# Reshaping a minibinder against an NlpE N-terminal domain protein

Our target is an NlpE N-terminal domain-containing protein from Cytophagales: MRLTLIGLLLILTVGCRNTSSDQTDSKSSTSQPPETTTLPAADTLCFQQVMNRDTTTLQLVVNGKQATGYVDIKPFEKDRARGSFAGIVEGKHIQADWQRAGEGVTQPYTLDLTLKGDAIIWYEGERIEKEGKWVLKQPNTGYQYVLTKTDCLPNPSR

We start from this 78-residue minibinder: GEPPPPPRAEQIERFQRQITALLNSDDPDDERTIVQLVRQYQQRDSAGEDPLSEEFREFIAAIEENNPAIRRAFEEEQ

Predicted starting complex, target first:
């Protein structure tokens, strides 16, 4: 009976504001009518997971129901996996095609992302080839990536 | 700016951000997601790839001890 009170309060009560009021600044709909040139930076979200010297980053741009972005999985002294993705936003889920570059080849993968508050989550594990794409054999199983929102680094110009 | 603190000091803060981000969603799967996250940190520690500080290990132990639903979910994944 007493066990749940102490541990829950230490960790779970810190930031429990599950109000969706964080859409006050994520949306750039308050901005101007920039019809011509630069991308609206306000629609770009950046996420990161760092575990020791292993870094995984994800950049996401959402335009209506369309999502595009880039994933970069950089394990220390192991094969890097990276590439662009494009797909469809459905609620908190993004179902995307990922052009995964690794080990000297680029191959079409599926990438299923889940947005949970300030985190984005997906899984990597055993894949099978279906209809010319590499698909997770069991959805939402394998190694779990949990990336959290971070400031986007300025893109150095050329 | 100043250089960032050592990676060990940031481990706990990054883990806490991951936990807080997950708990801000009203997803019933949050407990299993947290358990797998903890297990992945522990596996890296055991393998010597990402050694955890003693303070971080105590954090993980406290989460498991004080959250019966998370502890139960962790046991079911064995």
């Amino acid at each position: 009976m007493r066990l749940t009170l102490i541990g829950l309060l230490l960790i779970l009560t810190v930031g429990c504001r599950n109000t969706s009021s964080d859409q006050t600044d994520s949306k750039s709909s308050t901005s101007q009518p920039p019809e011509t040139t630069t991308l609206p930076a306000a629609d770009t979200l950046c996420f990161q997971q760092v575990m020791n010297r292993d870094t995984t980053t994800l950049q996401l741009v959402v335009n209506g129901k369309q999502a595009t972005g880039y994933v970069d999985i950089k394990p220390f002294e192991k094969d890097r996996a990276r590439g662009s993705f494009a797909g469809i936003v459905e609620g908190k889920h993004i179902q995307a095609d990922w052009q995964r570059a690794g080990e000297g080849v680029t191959q079409p993968y599926t990438l299923d992302l889940t947005l949970k508050g300030d985190a984005i989550i997906w899984y990597e594990g055993e894949r099978i080839e279906k209809e010319g794409k590499w698909v997770l054999k069991q959805p939402n199983t394998g190694y779990q990536y949990v990336l959290t929102k971070t400031d986007c680094l300025p893109n150095p110009s050329r | 700016g100043e250089p960032p603190p050592p990676p060990r000091a940031e481990q706990i803060e990054r883990f806490q951000r991951q936990i807080t981000a997950l708990l801000n969603s009203d997803d019933p799967d949050d407990e299993r997601t947290i358990v797998q996250l903890v297990r992945q940190y522990q596996q890296r520690d055991s393998a010597g790839e990402d050694p955890l500080s003693e303070e971080f290990r105590e954090f993980i132990a406290a989460i498991e001890e004080n959250n019966p639903a998370i502890r139960r979910a962790f046991e079911e994944e064995q």

Let's get to know the site. The target's strands present V50, M51, K116, A119, I121, Y143, Q144, V146 and T148, and its loops add N52, D118 and G142. The binder meets this surface mainly with its first two helices.

Every structure and binding outcome here is computed, reflecting a model's judgment of the interface rather than a measurement. In each trial, a script alters the best design so far, which I'll call the reference.

## Trial 1: A21H and Q40H

The binder's A21, in helix 1, rests against target D118 and A119. Its Q40, in helix 2, lies against target Y143 and Q144 and hydrogen-bonds to the latter's backbone. Two histidines versus the reference, in predicted binding: a large advantage to the reference.

The model cannot place the variant reliably. A ring may crowd alanine's spot or miss glutamine's hydrogen bond, but we cannot separate the two changes.

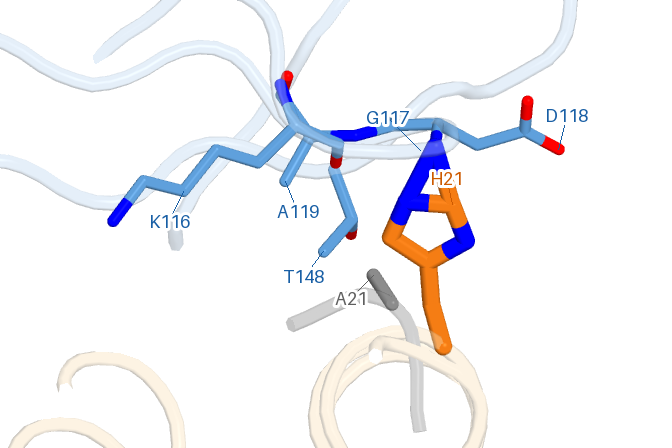
A21H near target K116, D118, A119 and T148, with the old side chain gray, the new one orange and the target residues blue. Only one of the repeated predictions is pictured each time, with dashes for its possible hydrogen bonds; the text goes by what most predictions agree on, which may be fewer bonds.

## Trial 2: L23I and N66G

Binder L23, in helix 1, has no lasting contact with the target, while N66, in helix 3, grazes target T4. If this pair is tested, it should come out about level with the reference, which we keep.

The binder repositions: I23 brushes target L5, G66 has no steady partner, and binder Q11 and D50 gain hydrogen bonds to target N52. Notice that extra hydrogen bonds need not improve a prediction.

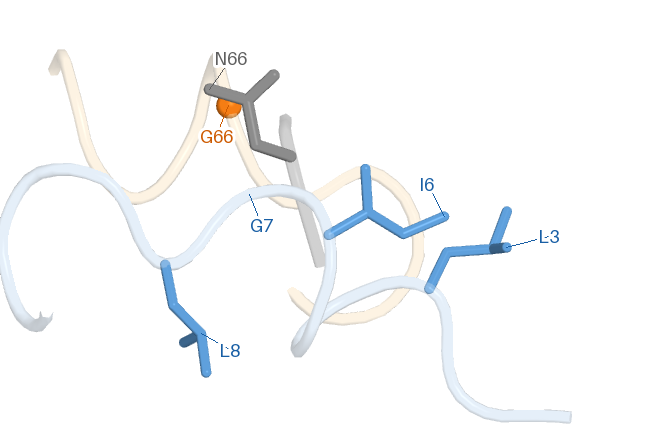
N66G, with target L3, I6, G7 and L8.

## Trial 3: I19M and Q40N

I19, in the binder's first helix, makes no consistent target contact, whereas Q40 bonds to the backbone of target Q144. Following these changes, predicted affinity falls sharply relative to the reference.

No dependable bound arrangement emerges. Asparagine keeps the amide but is one carbon shorter, so it may fail to reach. Methionine could also disturb the binder's own packing.

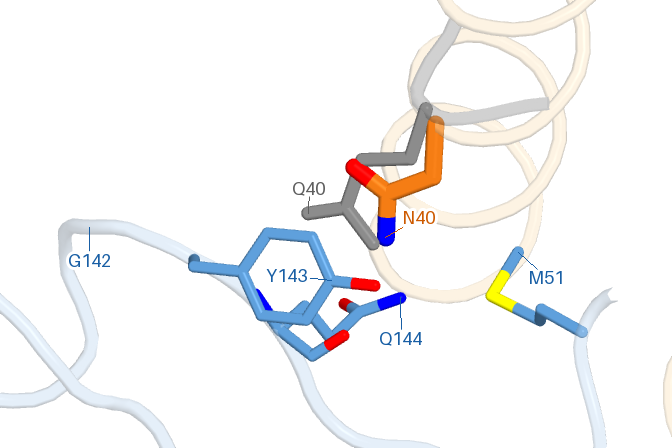
Q40N, overlaid on the earlier design's pose, with target M51, G142, Y143 and Q144.

## Trial 4: R14Y and Y41F

Binder R14, in helix 1, leans on target V50, and Y41, in helix 2, on target M51. The modeled complex suggests that these changes loosen binding compared with the reference.

Both new rings keep the old partners, and binder P5 and Q11 gain contacts with target R53 and N52, respectively. The contacts don't explain this loss.

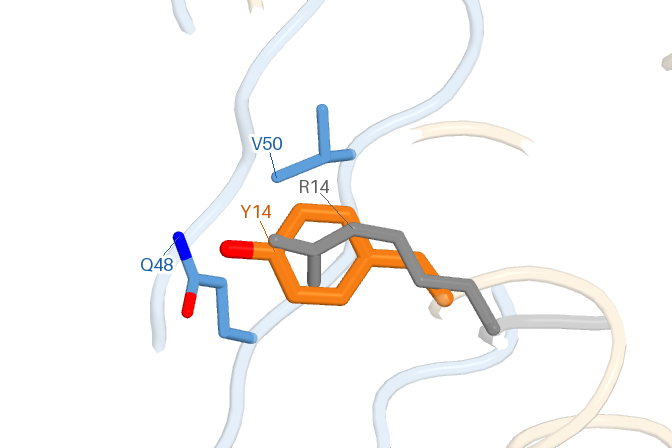
R14Y beside target Q48 and V50.

## Trial 5: N66E

We return to binder N66 and its glancing contact with target T4. Per the model, glutamate here probably leaves affinity about where it is, so the reference stands.

In a shifted pose, E66 skims target T4 and L8, and binder D50 hydrogen-bonds to target N52. Position 66 seems too peripheral for the added charge to matter.

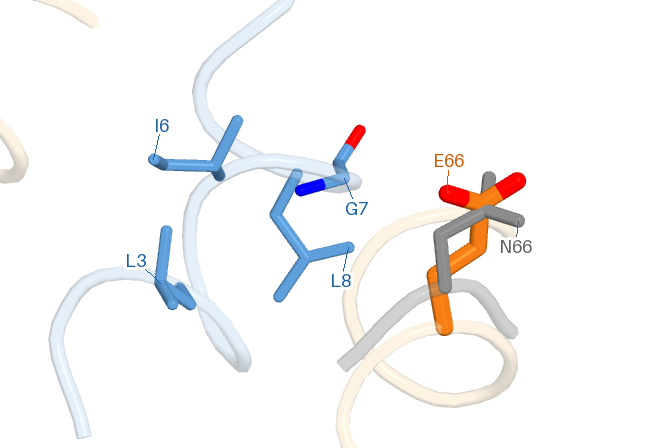
N66E, with target L3, I6, G7 and L8.

## Trial 6: L37K and D50F

Binder L37, in helix 2, sits against target V146, and D50, in a loop, against target N52. The predicted outcome for engagement of the target is a large loss against the reference.

The model finds no convincing placement. I suspect the cost of putting a charged lysine against a hydrophobic valine, though the bulky phenylalanine may contribute.

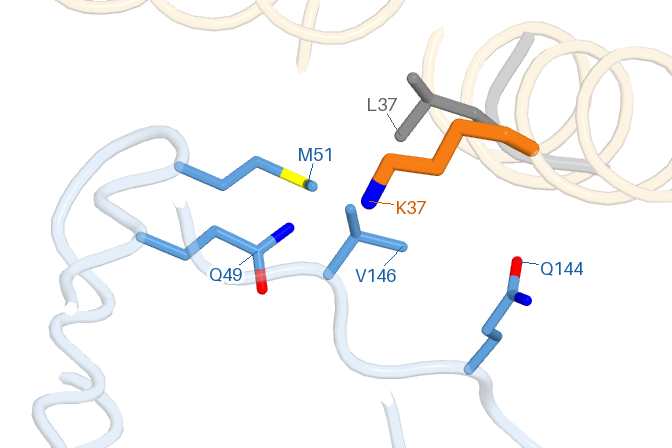
L37K among target Q49, M51, Q144 and V146.

## Trial 7: D30Y and N66D

Binder D30, in helix 2, forms a salt bridge with target K116, while N66 only just reaches target T4. This pair versus the reference, in predicted binding: roughly a tie, and neither change is kept.

Neither new residue holds a steady contact. The pose moves, and binder Q11 gains a hydrogen bond to target N52. So that salt bridge may be dispensable, or its loss may be offset.

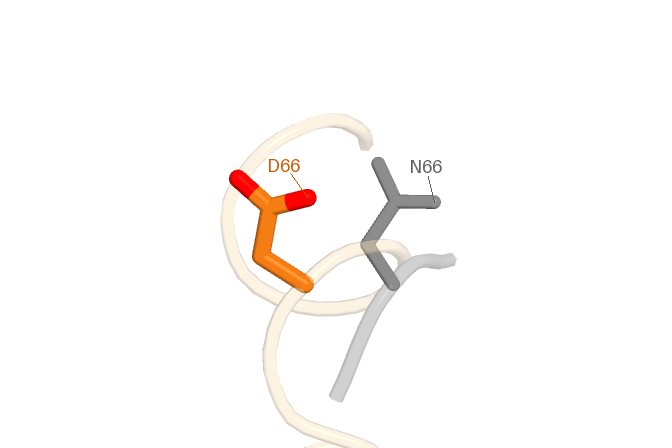
N66D, with the old binder overlaid on the new pose and no target residue close enough to draw.

## Trial 8: T33L

T33, in the binder's second helix, hydrogen-bonds through its backbone to target Q144. If T33L is tested, it should finish about even with the reference, so threonine stays.

The backbone bond survives, as it needs no particular side chain. The binder resettles, with L33 touching target K116, binder S25 hydrogen-bonding to that lysine, and binder L22 meeting target V146. These additions apparently bring no net benefit.

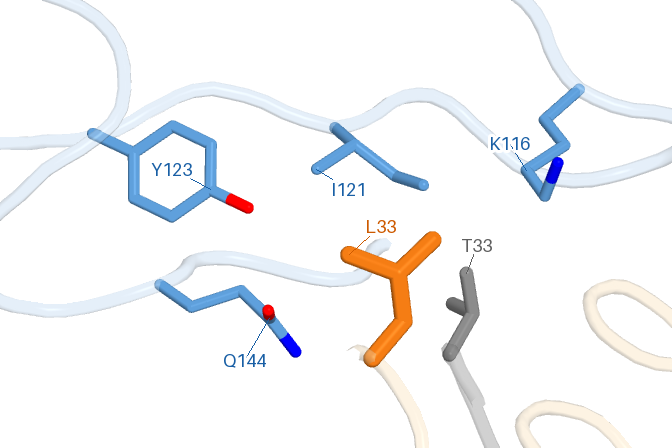
T33L, with target K116, I121, Y123 and Q144.

## Trial 9: L23V and Y41S

Binder L23 has no regular partner on the target, while Y41 presses against target M51. After these changes, modeled affinity drops far below that of the reference.

There is no trustworthy pose to inspect. Serine is probably too small to replace a ring against methionine, although valine, a poorer helix former than leucine, could share the blame.

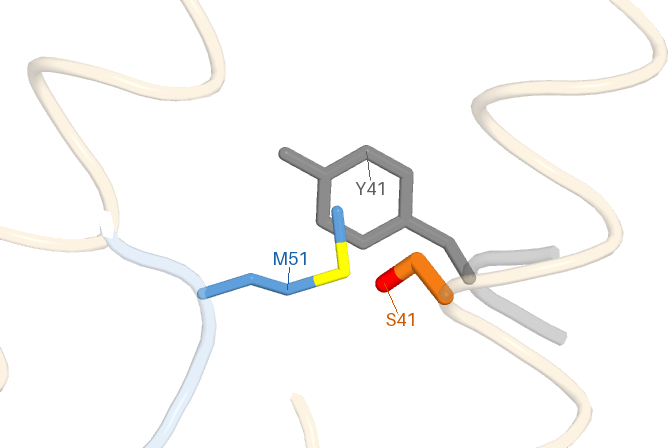
Y41S beside target M51.

## Trial 10: S25A and D50I

Binder S25, in helix 1, touches target K116, and the loop residue D50 touches target N52. The modeled complex suggests that this pair tightens binding, and the variant becomes our new reference.

The pose adjusts, with A25 still against target K116 and I50 now against target M51. Isoleucine plausibly suits methionine's nonpolar side chain, and alanine favors a helix. Both changes carry forward, but neither can take the credit alone.

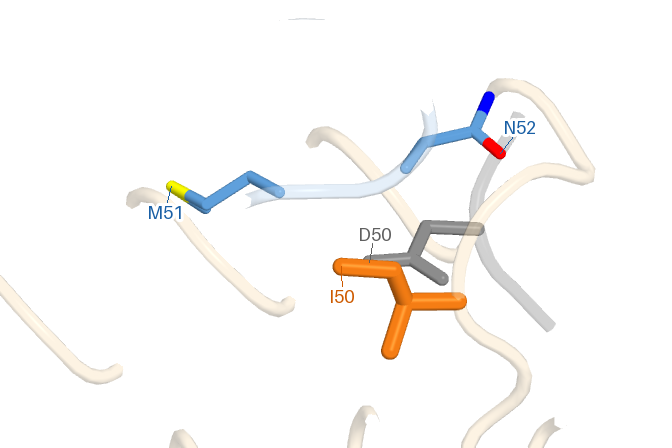
D50I near target M51 and N52, with the old binder overlaid on the new pose.

## Trial 11: Q18Y and A25D

Binder Q18, in helix 1, now hydrogen-bonds to target Q49 and the V146 backbone, while lying against V146 and T148. Binder A25 contacts target K116. Per the model, these changes probably lower affinity a great deal from the reference.

Y18 touches target A119 and V146 without either hydrogen bond, and D25 scarcely reaches the lysine despite its opposite charge. The binder shifts, gaining contacts near its N-terminus while its R14, A21 and D27 lose packing. Either change might be pushing helix 1 out of position.

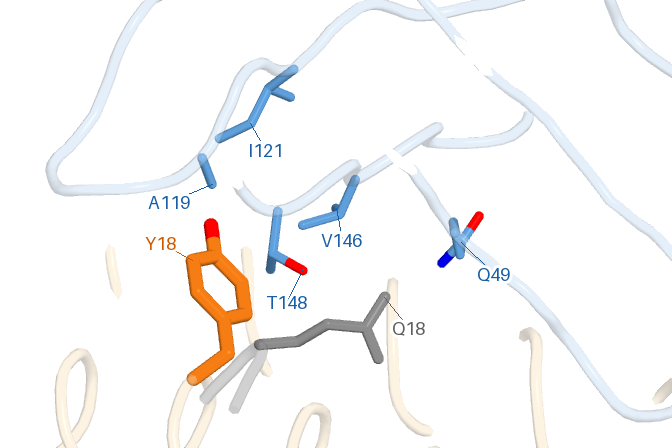
Q18Y among target Q49, A119, I121, V146 and T148.

## Trial 12: D27W and Q36Y

The binder's loop residue D27 forms salt bridges with target K92 and K116. Its Q36, in helix 2, bonds to the backbone of target G142 and rests on Q144. The expected outcome for target engagement is a heavy loss relative to the reference.

The model cannot settle on a complex. Large aromatics probably substitute poorly for these polar contacts, though we can't tell which change matters more.

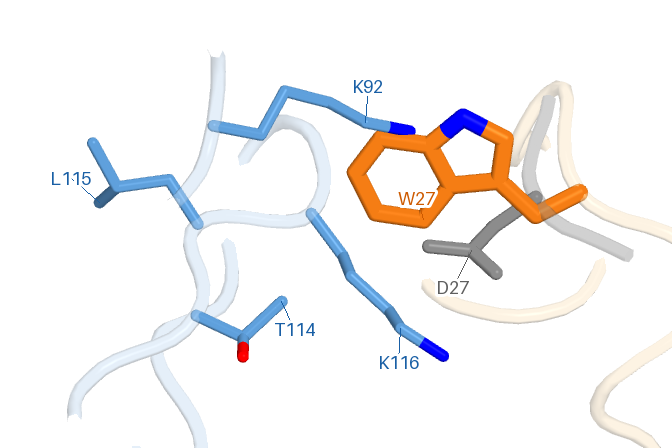
D27W, overlaid on the earlier design's pose, with target K92, T114, L115 and K116.

## Trial 13: L22I

Binder L22, in helix 1, nestles against target K116 and V146. L22I versus the reference, in predicted binding: advantage to the variant, which becomes the reference.

Yet I22 only lightly touches target K116, I121 and V146, and binder T33 loses a hydrogen bond to that lysine as the pose shifts. Isoleucine branches closer to the backbone and may let the helix seat differently, but the contacts alone don't explain the gain.

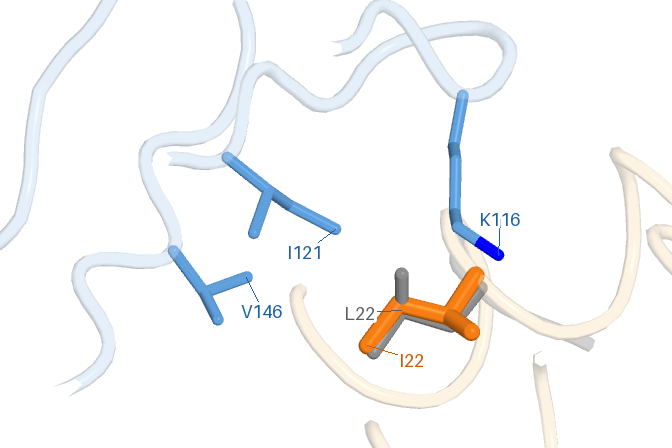
L22I near target K116, I121 and V146, with the old binder overlaid on the new pose.

## Trial 14: T33Q

Binder T33 still makes its backbone hydrogen bond to target Q144. If T33Q is tested, it should come out behind the reference.

Q33 keeps that bond, leans on target Q144 and adds a hydrogen bond to target K116. But the binder moves: its Q11 loses bonds to the backbone of target V50 and N52, and its Q18 leaves target T148. The local gain seems to be paid for elsewhere.

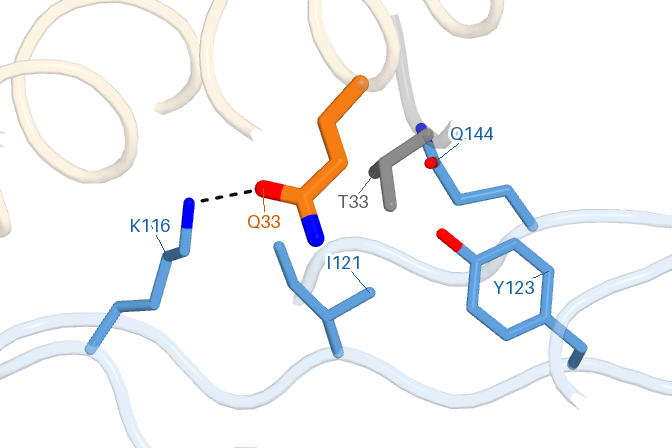
T33Q, with target K116, I121, Y123 and Q144.

## Trial 15: G48H

G48 lies in a binder loop, with no persistent target contact. Following G48H, computed affinity decreases relative to the reference.

Histidine finds no partner either, and binder Q11 loses its bond to the backbone of target N52. Perhaps the loop needs a backbone shape that glycine adopts more easily.

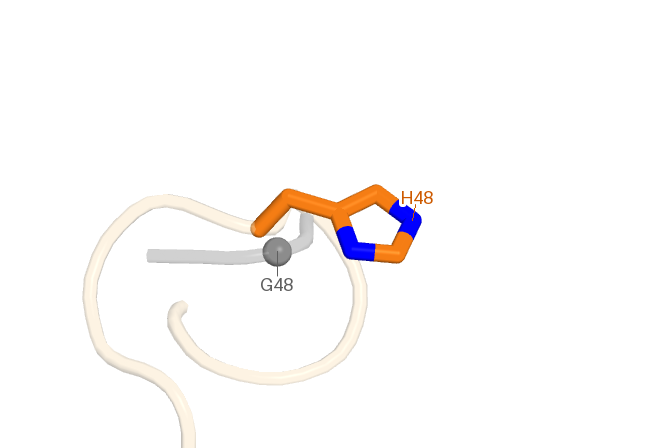
G48H, with no target residue near enough to draw.

## Trial 16: Y41Q

Here binder Y41, which lies against target M51, changes alone. The modeled complex suggests that glutamine greatly loosens binding compared with the reference.

Q41 hardly reaches the methionine. Binder Q11 also loses its bond to the backbone of target V50, and binder A21 comes away from target A119. Together with the serine and phenylalanine variants, this suggests that the ring matters, and possibly its hydroxyl, though each of those carries a second change.

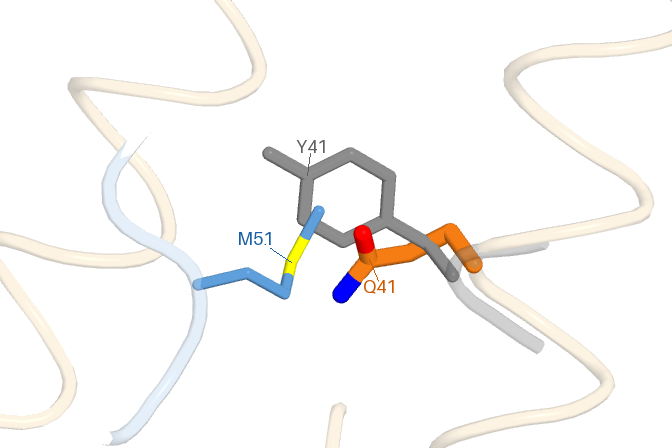
Y41Q beside target M51.

## Trial 17: Q18A

Binder Q18 hydrogen-bonds to target Q49 and the V146 backbone, and contacts T148 too. Per the model, alanine here probably lowers affinity from the reference.

Both bonds disappear, leaving faint contact with target V146 and T148. As the pose shifts, binder I22 settles onto target K116, binder R14 leaves target V50, and binder Q11 trades its hydrogen bond to that valine for packing. Since tyrosine also forfeits the bonds at position 18, glutamine's reach and amide both seem useful.

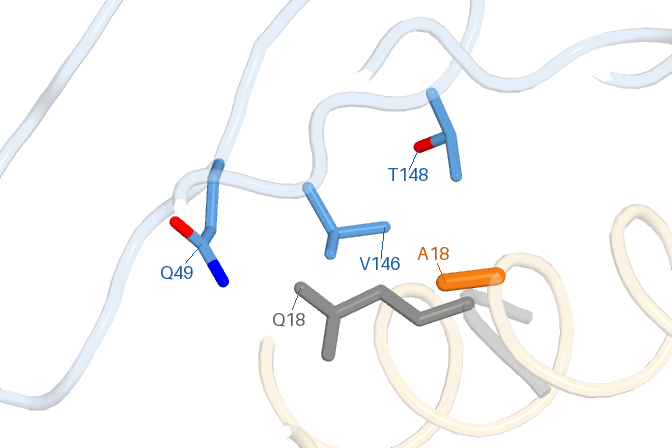
Q18A, with target Q49, V146 and T148.

## The final design: L22I, S25A and D50I

The best design overall comes from trial 13: GEPPPPPRAEQIERFQRQITAILNADDPDDERTIVQLVRQYQQRDSAGEIPLSEEFREFIAAIEENNPAIRRAFEEEQ

It is predicted to bind far better than the start, and the model is confident in its interface.

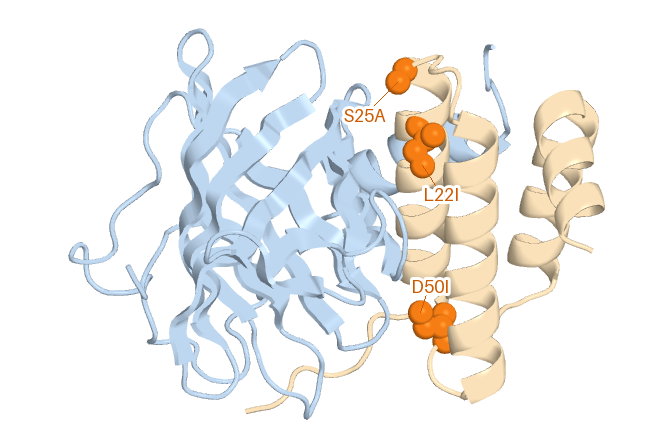
The whole final complex, with the target pale blue, the binder pale orange and the side chains changed by L22I, S25A and D50I as orange spheres.

So what does this target want? Along its strands, the predictions favor glutamines that hydrogen-bond to the target's backbone: binder Q18 to V146 and Q40 to Q144, supported by binder Q11 and Q36. They favor nonpolar surface around target M51, supplied by binder Y41 and I50, and binder L37 against target V146. In helix 1, they favor small residues at 21 and 25 and isoleucine at 22. Complementary charges complete the interface, with binder D27 facing target K92 and K116, and binder R44 facing target D54.

The evidence is cleanest at binder positions 18, 22 and 41, each changed alone, while most other preferences rest on paired changes or contacts only. Position 66 looks tolerant. The predictions argue against removing the binder's Y41 ring, shortening Q18, or placing glutamine at 33 or histidine at 48. More tentatively, they argue against charge at 37, replacing Q40, and bulky rings at 18, 21, 27 or 36.